Design review of a minibinder against a Sphingomonadaceae Suppressor of fused-like domain

The starting design is a 68-residue minibinder with three helices, set against a Suppressor of fused-like domain-containing protein from Sphingomonadaceae. Every structure and binding effect described here comes from computation, and none has been measured in a laboratory.

Target sequence: MSELPTDFDVVVFPHHGERDIWTYATVGMAQPGDDAPIELHLFSPDRSDAIVEILYAVVHYHRTGTRLGLGDSVNFGRPWLSGATCDHGLISLPYLDGPELEIGTIGINTVHFYWLVPITAAEKAYKARHGLEALETRFEEGGLDYCNPARPSMV

Starting binder sequence: MSDDDEDGWRKQMRKKYKDNVEPSLIRKAYLLRVAERILGGDYGDIDPEKLSDEEFEAIFKEVERAAQ

Predicted structure:
Amino acid sequence: MSELPTDFDVVVFPHHGERDIWTYATVGMAQPGDDAPIELHLFSPDRSDAIVEILYAVVHYHRTGTRLGLGDSVNFGRPWLSGATCDHGLISLPYLDGPELEIGTIGINTVHFYWLVPITAAEKAYKARHGLEALETRFEEGGLDYCNPARPSMV
Amino acid sequence: MSDDDEDGWRKQMRKKYKDNVEPSLIRKAYLLRVAERILGGDYGDIDPEKLSDEEFEAIFKEVERAAQ
Repeated sequence: MSELPTDFDVVVFPHHGERDIWTYATVGMAQPGDDAPIELHLFSPDRSDAIVEILYAVVHYHRTGTRLGLGDSVNFGRPWLSGATCDHGLISLPYLDGPELEIGTIGINTVHFYWLVPITAAEKAYKARHGLEALETRFEEGGLDYCNPARPSMV
Repeated sequence: MSDDDEDGWRKQMRKKYKDNVEPSLIRKAYLLRVAERILGGDYGDIDPEKLSDEEFEAIFKEVERAAQ
């Protein structure tokens, strides 16, 4: 029983320049034959194996359960980090648009690189009741601290 | 009443990070893994932060050529 593609990995690298932050990015979440191939990335001020494990779990769900896409939310079943308020993720557009993230490839026509944003259970429930646009309005009005999975819930 | 001319938080994040984050690092990491798969060798050992834009383009073209 295959759980993850054999070529799947999470790469972790520091983000230089303006911010002291770590980038975690999936490689191999997208596979040949996918209708809508995606890869995920996220940002954290902490270097932690727990975040890598979150990405492994999300990709496992994507490959073996419901295919994930833009605007979907994922219940991790645990906090992003010990003591964090956020225990869900929202799949969002990056600061890069889809066409600029296209890589010509073998068996994958276009791969979209999406951002996995830490959200709380309350925020996920709010999205389910009121829609993604309503949640995004709350994020904009409150100034979402998107790199901080311990941030207060905004709903 | 909602102000419909407010950009979504995604648009705000795109504007905020467009100049501050090297958007190609994620694409570089992906390309290096694909290159290792298709071309062989040690591409997966390369640090994407140390891959120049010129090197990225060269590898990308090699991968495209090998994939056809």

Binder helix 1 rests on target loops and a neighboring helix. Its W9 lies against target S92, E136, F139 and L144, its R10 forms a salt bridge with target E136, and its M13 meets target W115 and Y146. Helix 2 crosses the target's strands, with L25 on target F13, I26 on target T23, H41 and F113, and Y30 on target V27, E39, I103 and F113. Farther along, binder R33 and R37 pair with target D9 and D7, and the following loop brings binder P48 and E49 to the stretch around target F13 and H16.

Each mutant is made from, and compared with, the best design so far, called the reference. The starting design is the first reference.

1. Y to M at position 30, in helix 2, is predicted to diminish binding. In the reference, the tyrosine spans target V27, E39, I103 and F113, a largely nonpolar patch with an acidic edge. The mutant cannot be placed on the target with confidence, so the methionine's contacts are unknown. A likely explanation is that a thin, flexible chain cannot replace a broad, rigid ring with a polar tip, even though it is hydrophobic. The tyrosine stays.

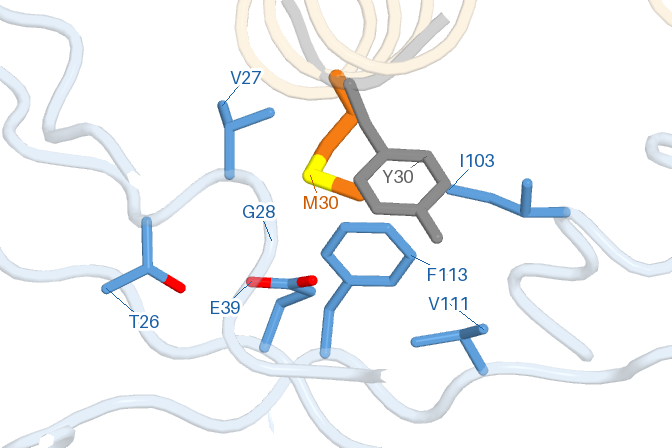
Y to M at binder position 30 near target V27, E39, I103 and F113, with the old side chain gray, the new one orange and target residues blue. These views use one predicted model apiece and draw its polar contacts as dashes; only those that persist from model to model count as bonds in the text.

2. F to Y at position 60, in helix 3, is predicted to make no real difference. The phenylalanine only grazes target G104, and the tyrosine makes similarly faint contact with target T105. The binder shifts, bringing its A29 onto target F13 and taking its V21 off target H15. An added hydroxyl seems to matter little this far out on the rim, and the reference is unchanged.

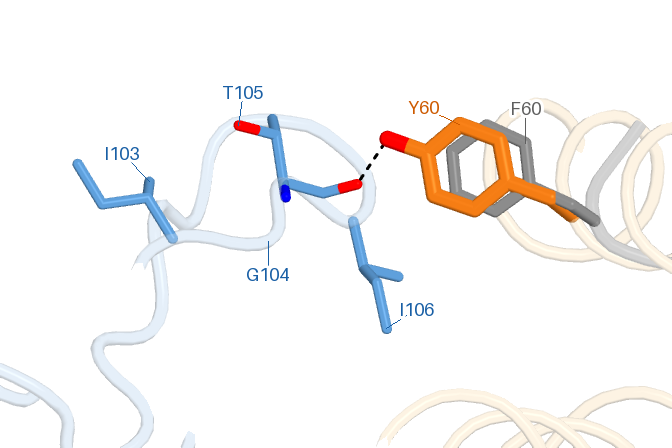
F to Y at binder position 60, beside target I103, G104, T105 and I106.

3. R to E at position 14, in helix 1, together with E to S at loop position 49, is predicted to be harmless but no better. The arginine lies on target P94 and Y95, while the original glutamate touches target P14 and hydrogen-bonds to target H16. Neither replacement keeps a lasting contact, although binder A29 again reaches target F13. The lost contacts appear dispensable in this pose, and neither change is kept.

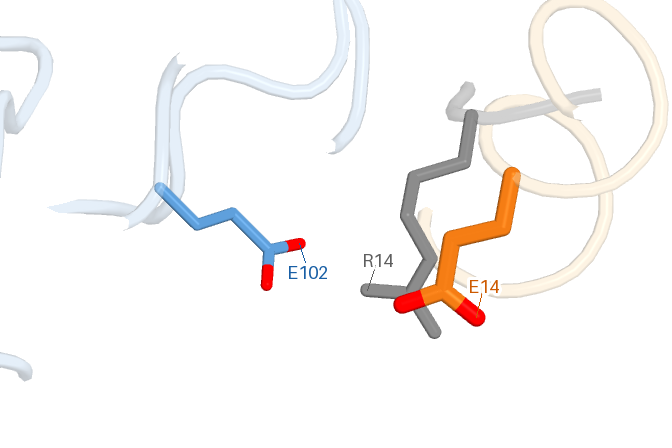
R to E at binder position 14 near target E102, with the old binder overlaid on the new pose.

4. R to P at position 27 with Y to K at position 30, both in helix 2, is disfavored by the calculation. In the reference both residues touch target I103, and the tyrosine also covers target V27, E39 and F113. No reliable binding position emerges for the mutant. Proline lacks the backbone NH that a helix uses for hydrogen bonding, and lysine brings a charge to a mostly nonpolar patch. Either could be responsible, and both are dropped.

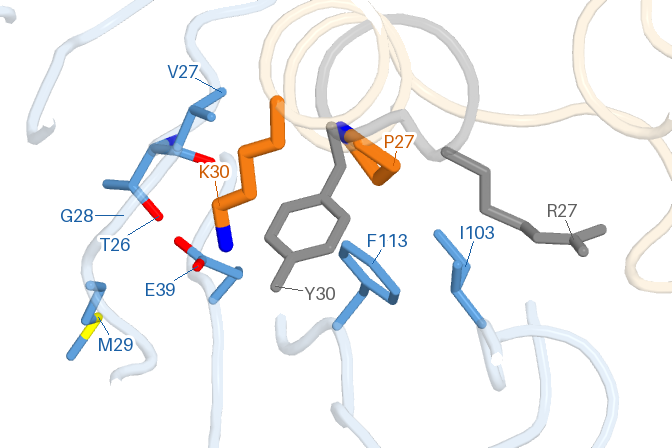
Y to K at binder position 30 and R to P at position 27, overlaid on the reference pose near target V27, E39, I103 and F113.

5. E to Q at position 22, near the start of helix 2, leaves predicted binding about where it was. The glutamate skims target H15, and the glutamine skims target D97. Binder A29 gains target F13, while binder W9 loses target E136, binder V21 loses target H15, and binder E49 gives up its hydrogen bond to target H16. Simply removing the charge at this position appears to achieve little, so the reference stands.

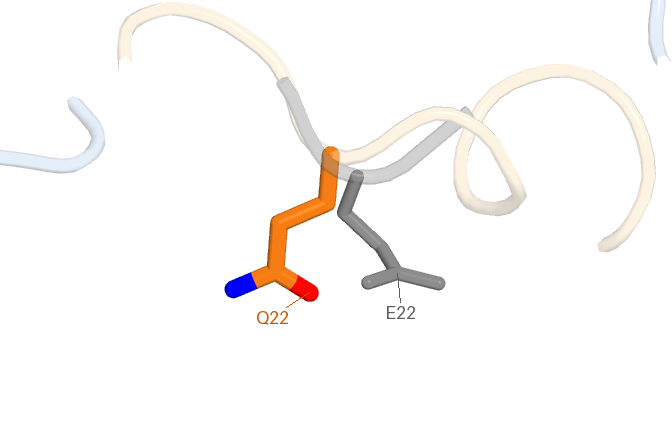
E to Q at binder position 22, with no target residue near enough to be drawn.

6. W to R at position 9, in helix 1, and R to V at position 33, in helix 2, have a neutral predicted effect. The tryptophan's contacts with target S92, E136, F139 and L144 give way to a salt bridge with target E133. The valine keeps target V27 but cannot pair with target D9. As the binder resettles, its M13, L25 and A29 pick up target E136, H16 and F13 respectively, and its P48 leaves target F13. These gains may offset the loss of the large ring. Neither change is carried forward.

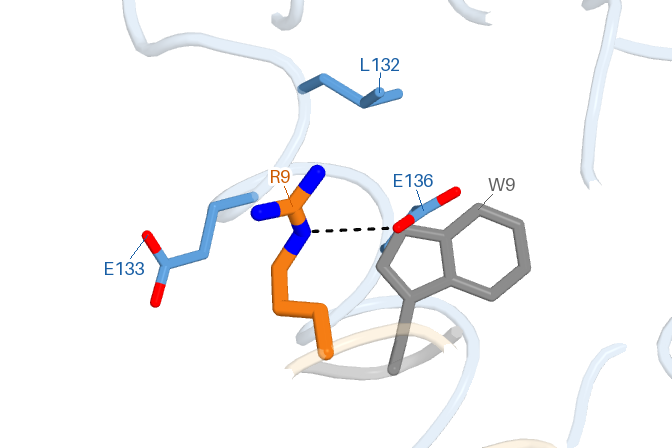
W to R at binder position 9 near target L132, E133 and E136, with the old binder overlaid on the new pose.

7. Q to I at position 12 and K to R at position 16, both in helix 1, are predicted to bind neither better nor worse than the reference. The glutamine's marginal contact with target E140 disappears, while the arginine turns the lysine's faint contact with target Y146 into a hydrogen bond. The pose moves, and binder A29 meets target F13. A hydrogen bond at the edge of a site competes with water, which may explain the lack of gain. The pair is set aside.

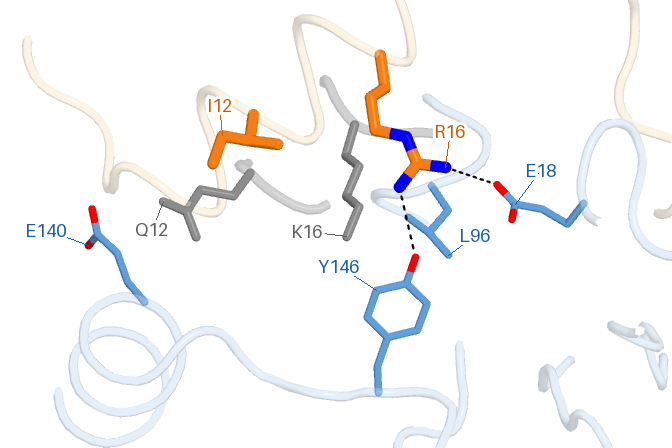
K to R at binder position 16 and Q to I at position 12, with target E18, L96, E140 and Y146.

8. For D to Q at loop position 19 with I to N at position 38 in helix 2, the calculation shows no preference. Neither position holds a contact with the target before or after, which fits the outcome. Binder A29 touches target F13 once more, but this contact recurs in unrelated neutral mutants and seems to count for little. The reference remains the starting design.

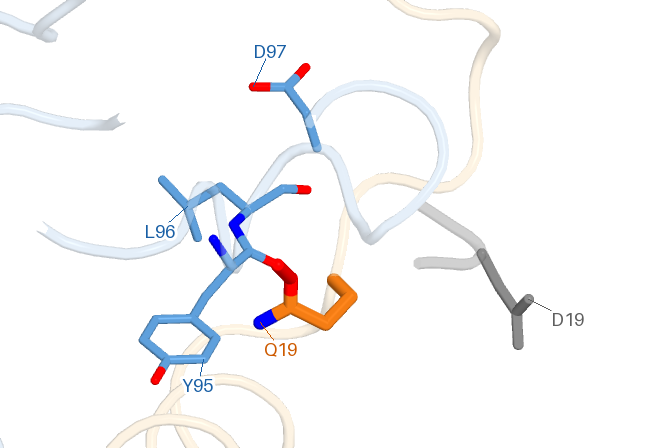
D to Q at binder position 19 near target Y95, L96 and D97, with the old binder overlaid on the new pose.

9. M to L at position 13, in helix 1, with V to E at position 21, in helix 2, is predicted to be harmless, with no gain. Leucine keeps the methionine's contacts with target W115 and Y146 and adds target Y95, so this aromatic patch appears to accept either hydrophobic chain. The glutamate loses the valine's contact with target H15. A small gain and a small loss could be cancelling, and neither change is adopted.

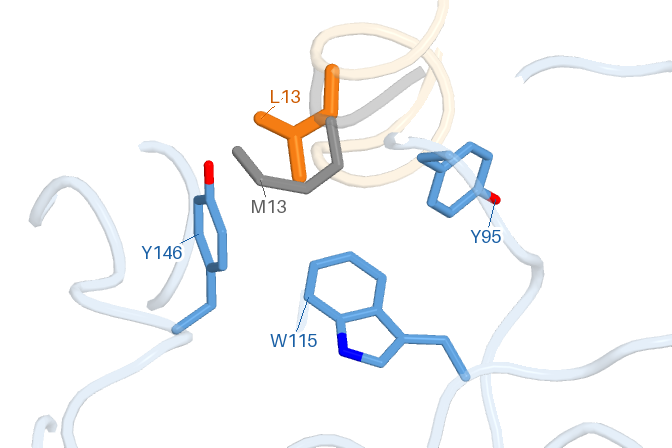
M to L at binder position 13, among target Y95, W115 and Y146.

10. E to I at position 22, in helix 2, is predicted to boost binding. Where the glutamate only brushes target H15, the isoleucine settles against target R19 and T23. The pose shifts: binder V21 moves from target H15 to H16, binder R14 moves from target Y95 to P99, and binder N20 hydrogen-bonds to target D97. Binder R33 loses its salt bridge with target D9. Since glutamine here was neutral, the benefit probably comes from branched nonpolar bulk, which can lie against threonine and the hydrocarbon stem of arginine. This mutant becomes the reference.

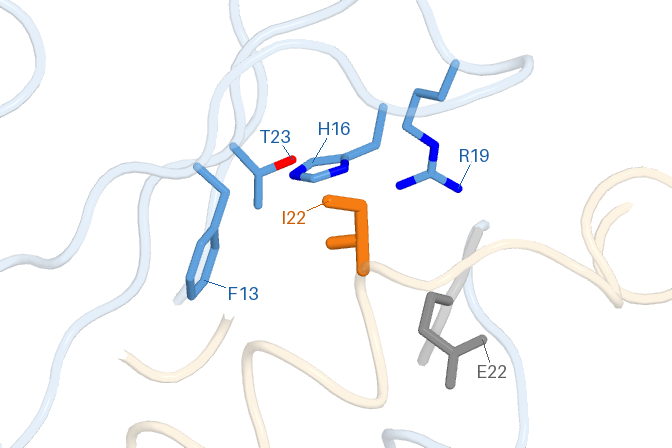
E to I at binder position 22, with target F13, H16, R19 and T23.

11. F to Y at position 60, in helix 3, now on the reference carrying I22, again has no appreciable predicted effect. In this pose the phenylalanine rests on target T105 and I106. The tyrosine keeps target I106 and hydrogen-bonds to the backbone of target T105, while binder R14 slips off target P99. The new bond may only repay the cost of taking the hydroxyl out of water. Phenylalanine is retained.

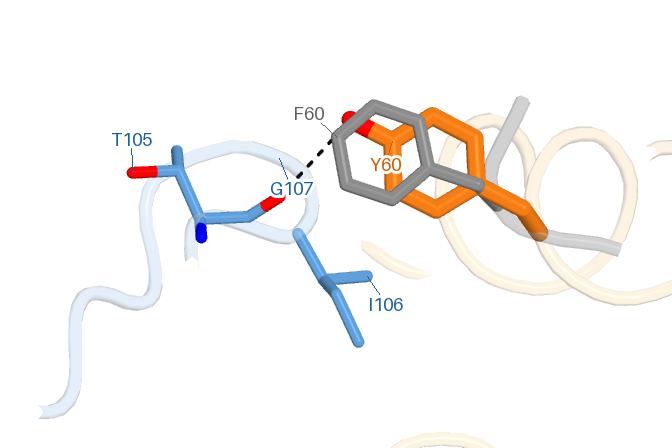
F to Y at binder position 60, beside target T105, I106 and G107.

12. L to A at position 25, in helix 2, is strongly disfavored by the calculation. The leucine sits against the rings of target F13 and H16, and without it the binder has no dependable placement. Alanine suits a helix well, so the likely problem is the missing nonpolar volume: a methyl group is too short to cover those rings. The leucine stays.

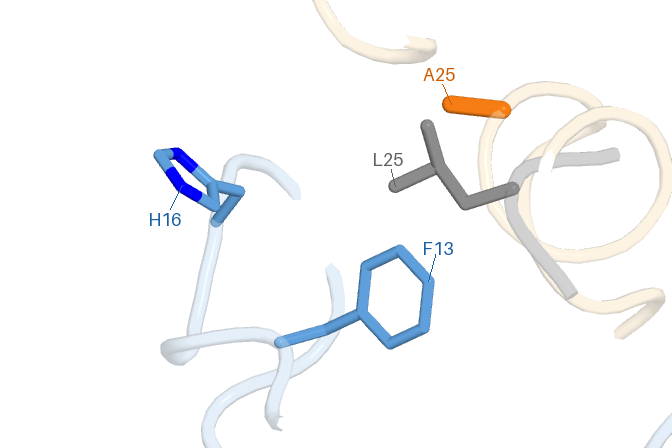
L to A at binder position 25, facing target F13 and H16.

13. D to Y at position 3, in the N-terminal tail, with N to D at loop position 20, is predicted to bind better. The original aspartate holds no contact, whereas the tyrosine lies along target L93, P94, Y95, G98 and P99 and hydrogen-bonds to target E102. Binder M1 also comes to rest on target L70, S92 and L93. Meanwhile position 20 loses its hydrogen bond to target D97, and binder R14 loses contact with target G98 and P99. A ring that covers prolines and offers a hydroxyl to a glutamate is the plausible source of the gain, though it is not tested alone. Both changes enter the reference.

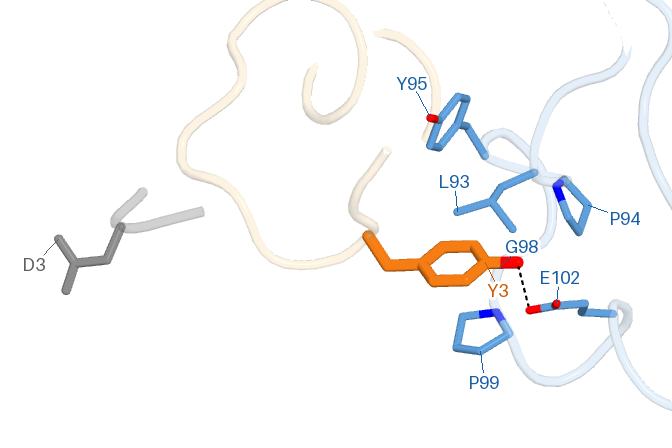
D to Y at binder position 3 with target L93, P94, Y95, G98, P99 and E102, the old binder overlaid on the new pose.

14. For M to Q at position 1, in the tail, and R to N at position 33, in helix 2, the predicted effect is positive. The glutamine gives up the methionine's contact with target L70, keeps target L93, Y95 and L132, and forms hydrogen bonds with target S92 and E136. The asparagine preserves the arginine's contact with target V27 and its hydrogen bond to the backbone of target D7, and adds one to the backbone of target G28. Amides can both donate and accept hydrogen bonds, which may suit these partly polar spots. The credit cannot be divided, and both changes are carried forward.

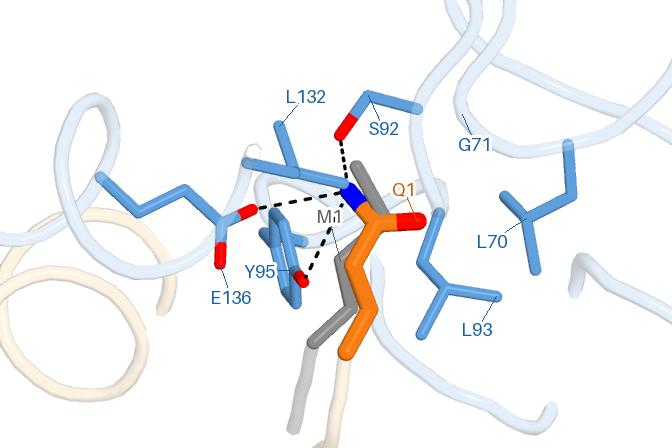
M to Q at binder position 1, with target L70, S92, L93, Y95, L132 and E136.

15. W to N at position 9, in helix 1, with Y to K at position 30, in helix 2, is predicted to be very harmful. In the reference, the tryptophan lies against target Y95, E136, F139, E140 and L144, and the tyrosine against target E39, I106, V111 and F113. The mutant's position on the target is uncertain. Removing a large ring from each helix probably costs too much packing. The result fits the earlier losses at position 30 but does not show that W9 is essential, since mutant 6 tolerates arginine there. Both rings are kept.

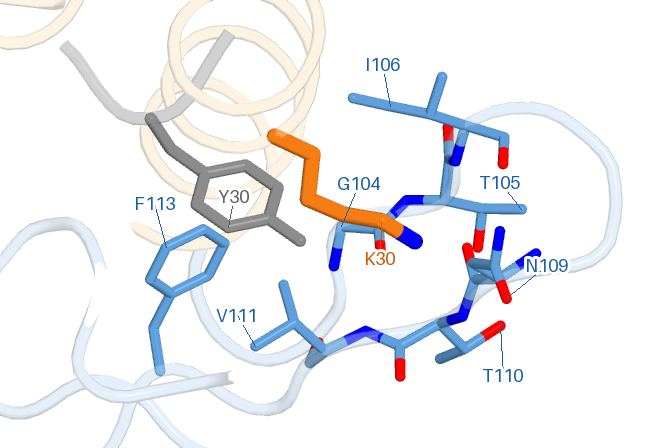
Y to K at binder position 30, overlaid on the reference pose near target I106, V111 and F113.

16. Y to E at loop position 17 and I to F at position 26, in helix 2, are predicted to diminish binding sharply. The tyrosine rests on target E18, R19 and L96, and the isoleucine fits against target H41, L101 and F113. The calculation finds no convincing pose for the mutant. Glutamate would remove a ring and bring a like charge near target E18, while phenylalanine may be too bulky for the isoleucine's space. These explanations cannot be separated, and neither change is kept.

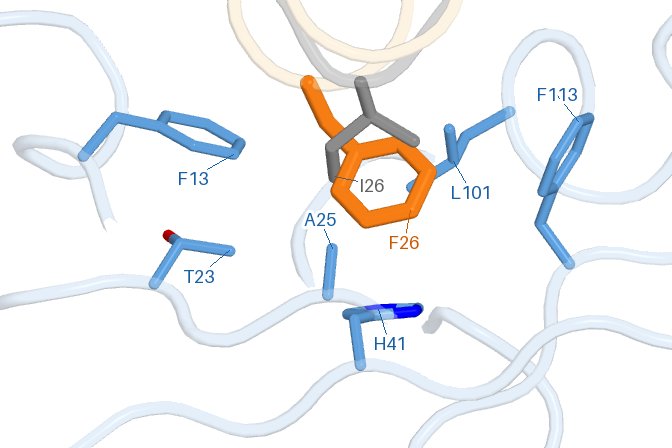
I to F at binder position 26, among target F13, T23, A25, H41, L101 and F113.

The best design overall is mutant 14. It is predicted to bind far better than the starting design, and its interface is modelled with confidence. It carries M to Q at position 1, D to Y at 3, N to D at 20, E to I at 22 and R to N at 33.

Final binder sequence: QSYDDEDGWRKQMRKKYKDDVIPSLIRKAYLLNVAERILGGDYGDIDPEKLSDEEFEAIFKEVERAAQ

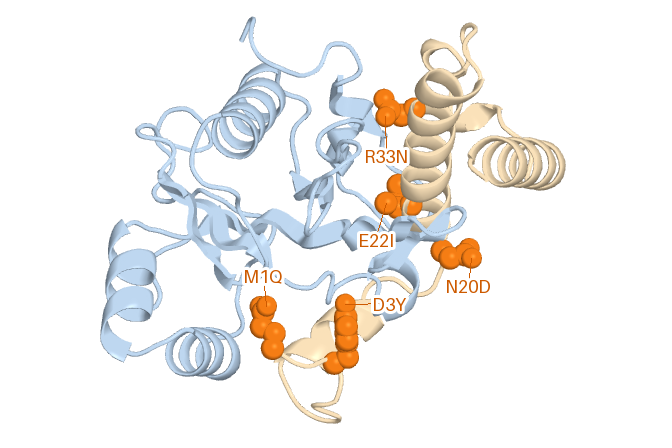
The whole final complex, with the target pale blue, the binder pale orange and the side chains that differ from the start shown as orange spheres.

Against this target, the predictions favor a well-filled nonpolar face on binder helix 2. The clearest evidence comes from single changes. Position 22 prefers isoleucine to glutamate or glutamine against target H16, R19 and T23. Position 25 needs more bulk than alanine over target F13 and H16, which leucine supplies. Position 30 is best left as tyrosine over target E39, I106, V111 and F113. Binder I26, Y17 and W9, and a hydrophobic residue at position 13, are also worth keeping, although they are only changed in pairs.

Around that core, and with the same caveat about paired changes, the predictions favor a tyrosine at binder position 3 along the target's L93 to E102 stretch, and amides at positions 1 and 33 that hydrogen-bond to target S92 and E136 and to the backbone of target D7 and G28. They argue against shrinking or charging the central nonpolar side chains, and suggest caution with proline at position 27 or a larger ring at 26. An extra hydrogen bond at the rim, from binder position 16 or 60, brings no predicted gain.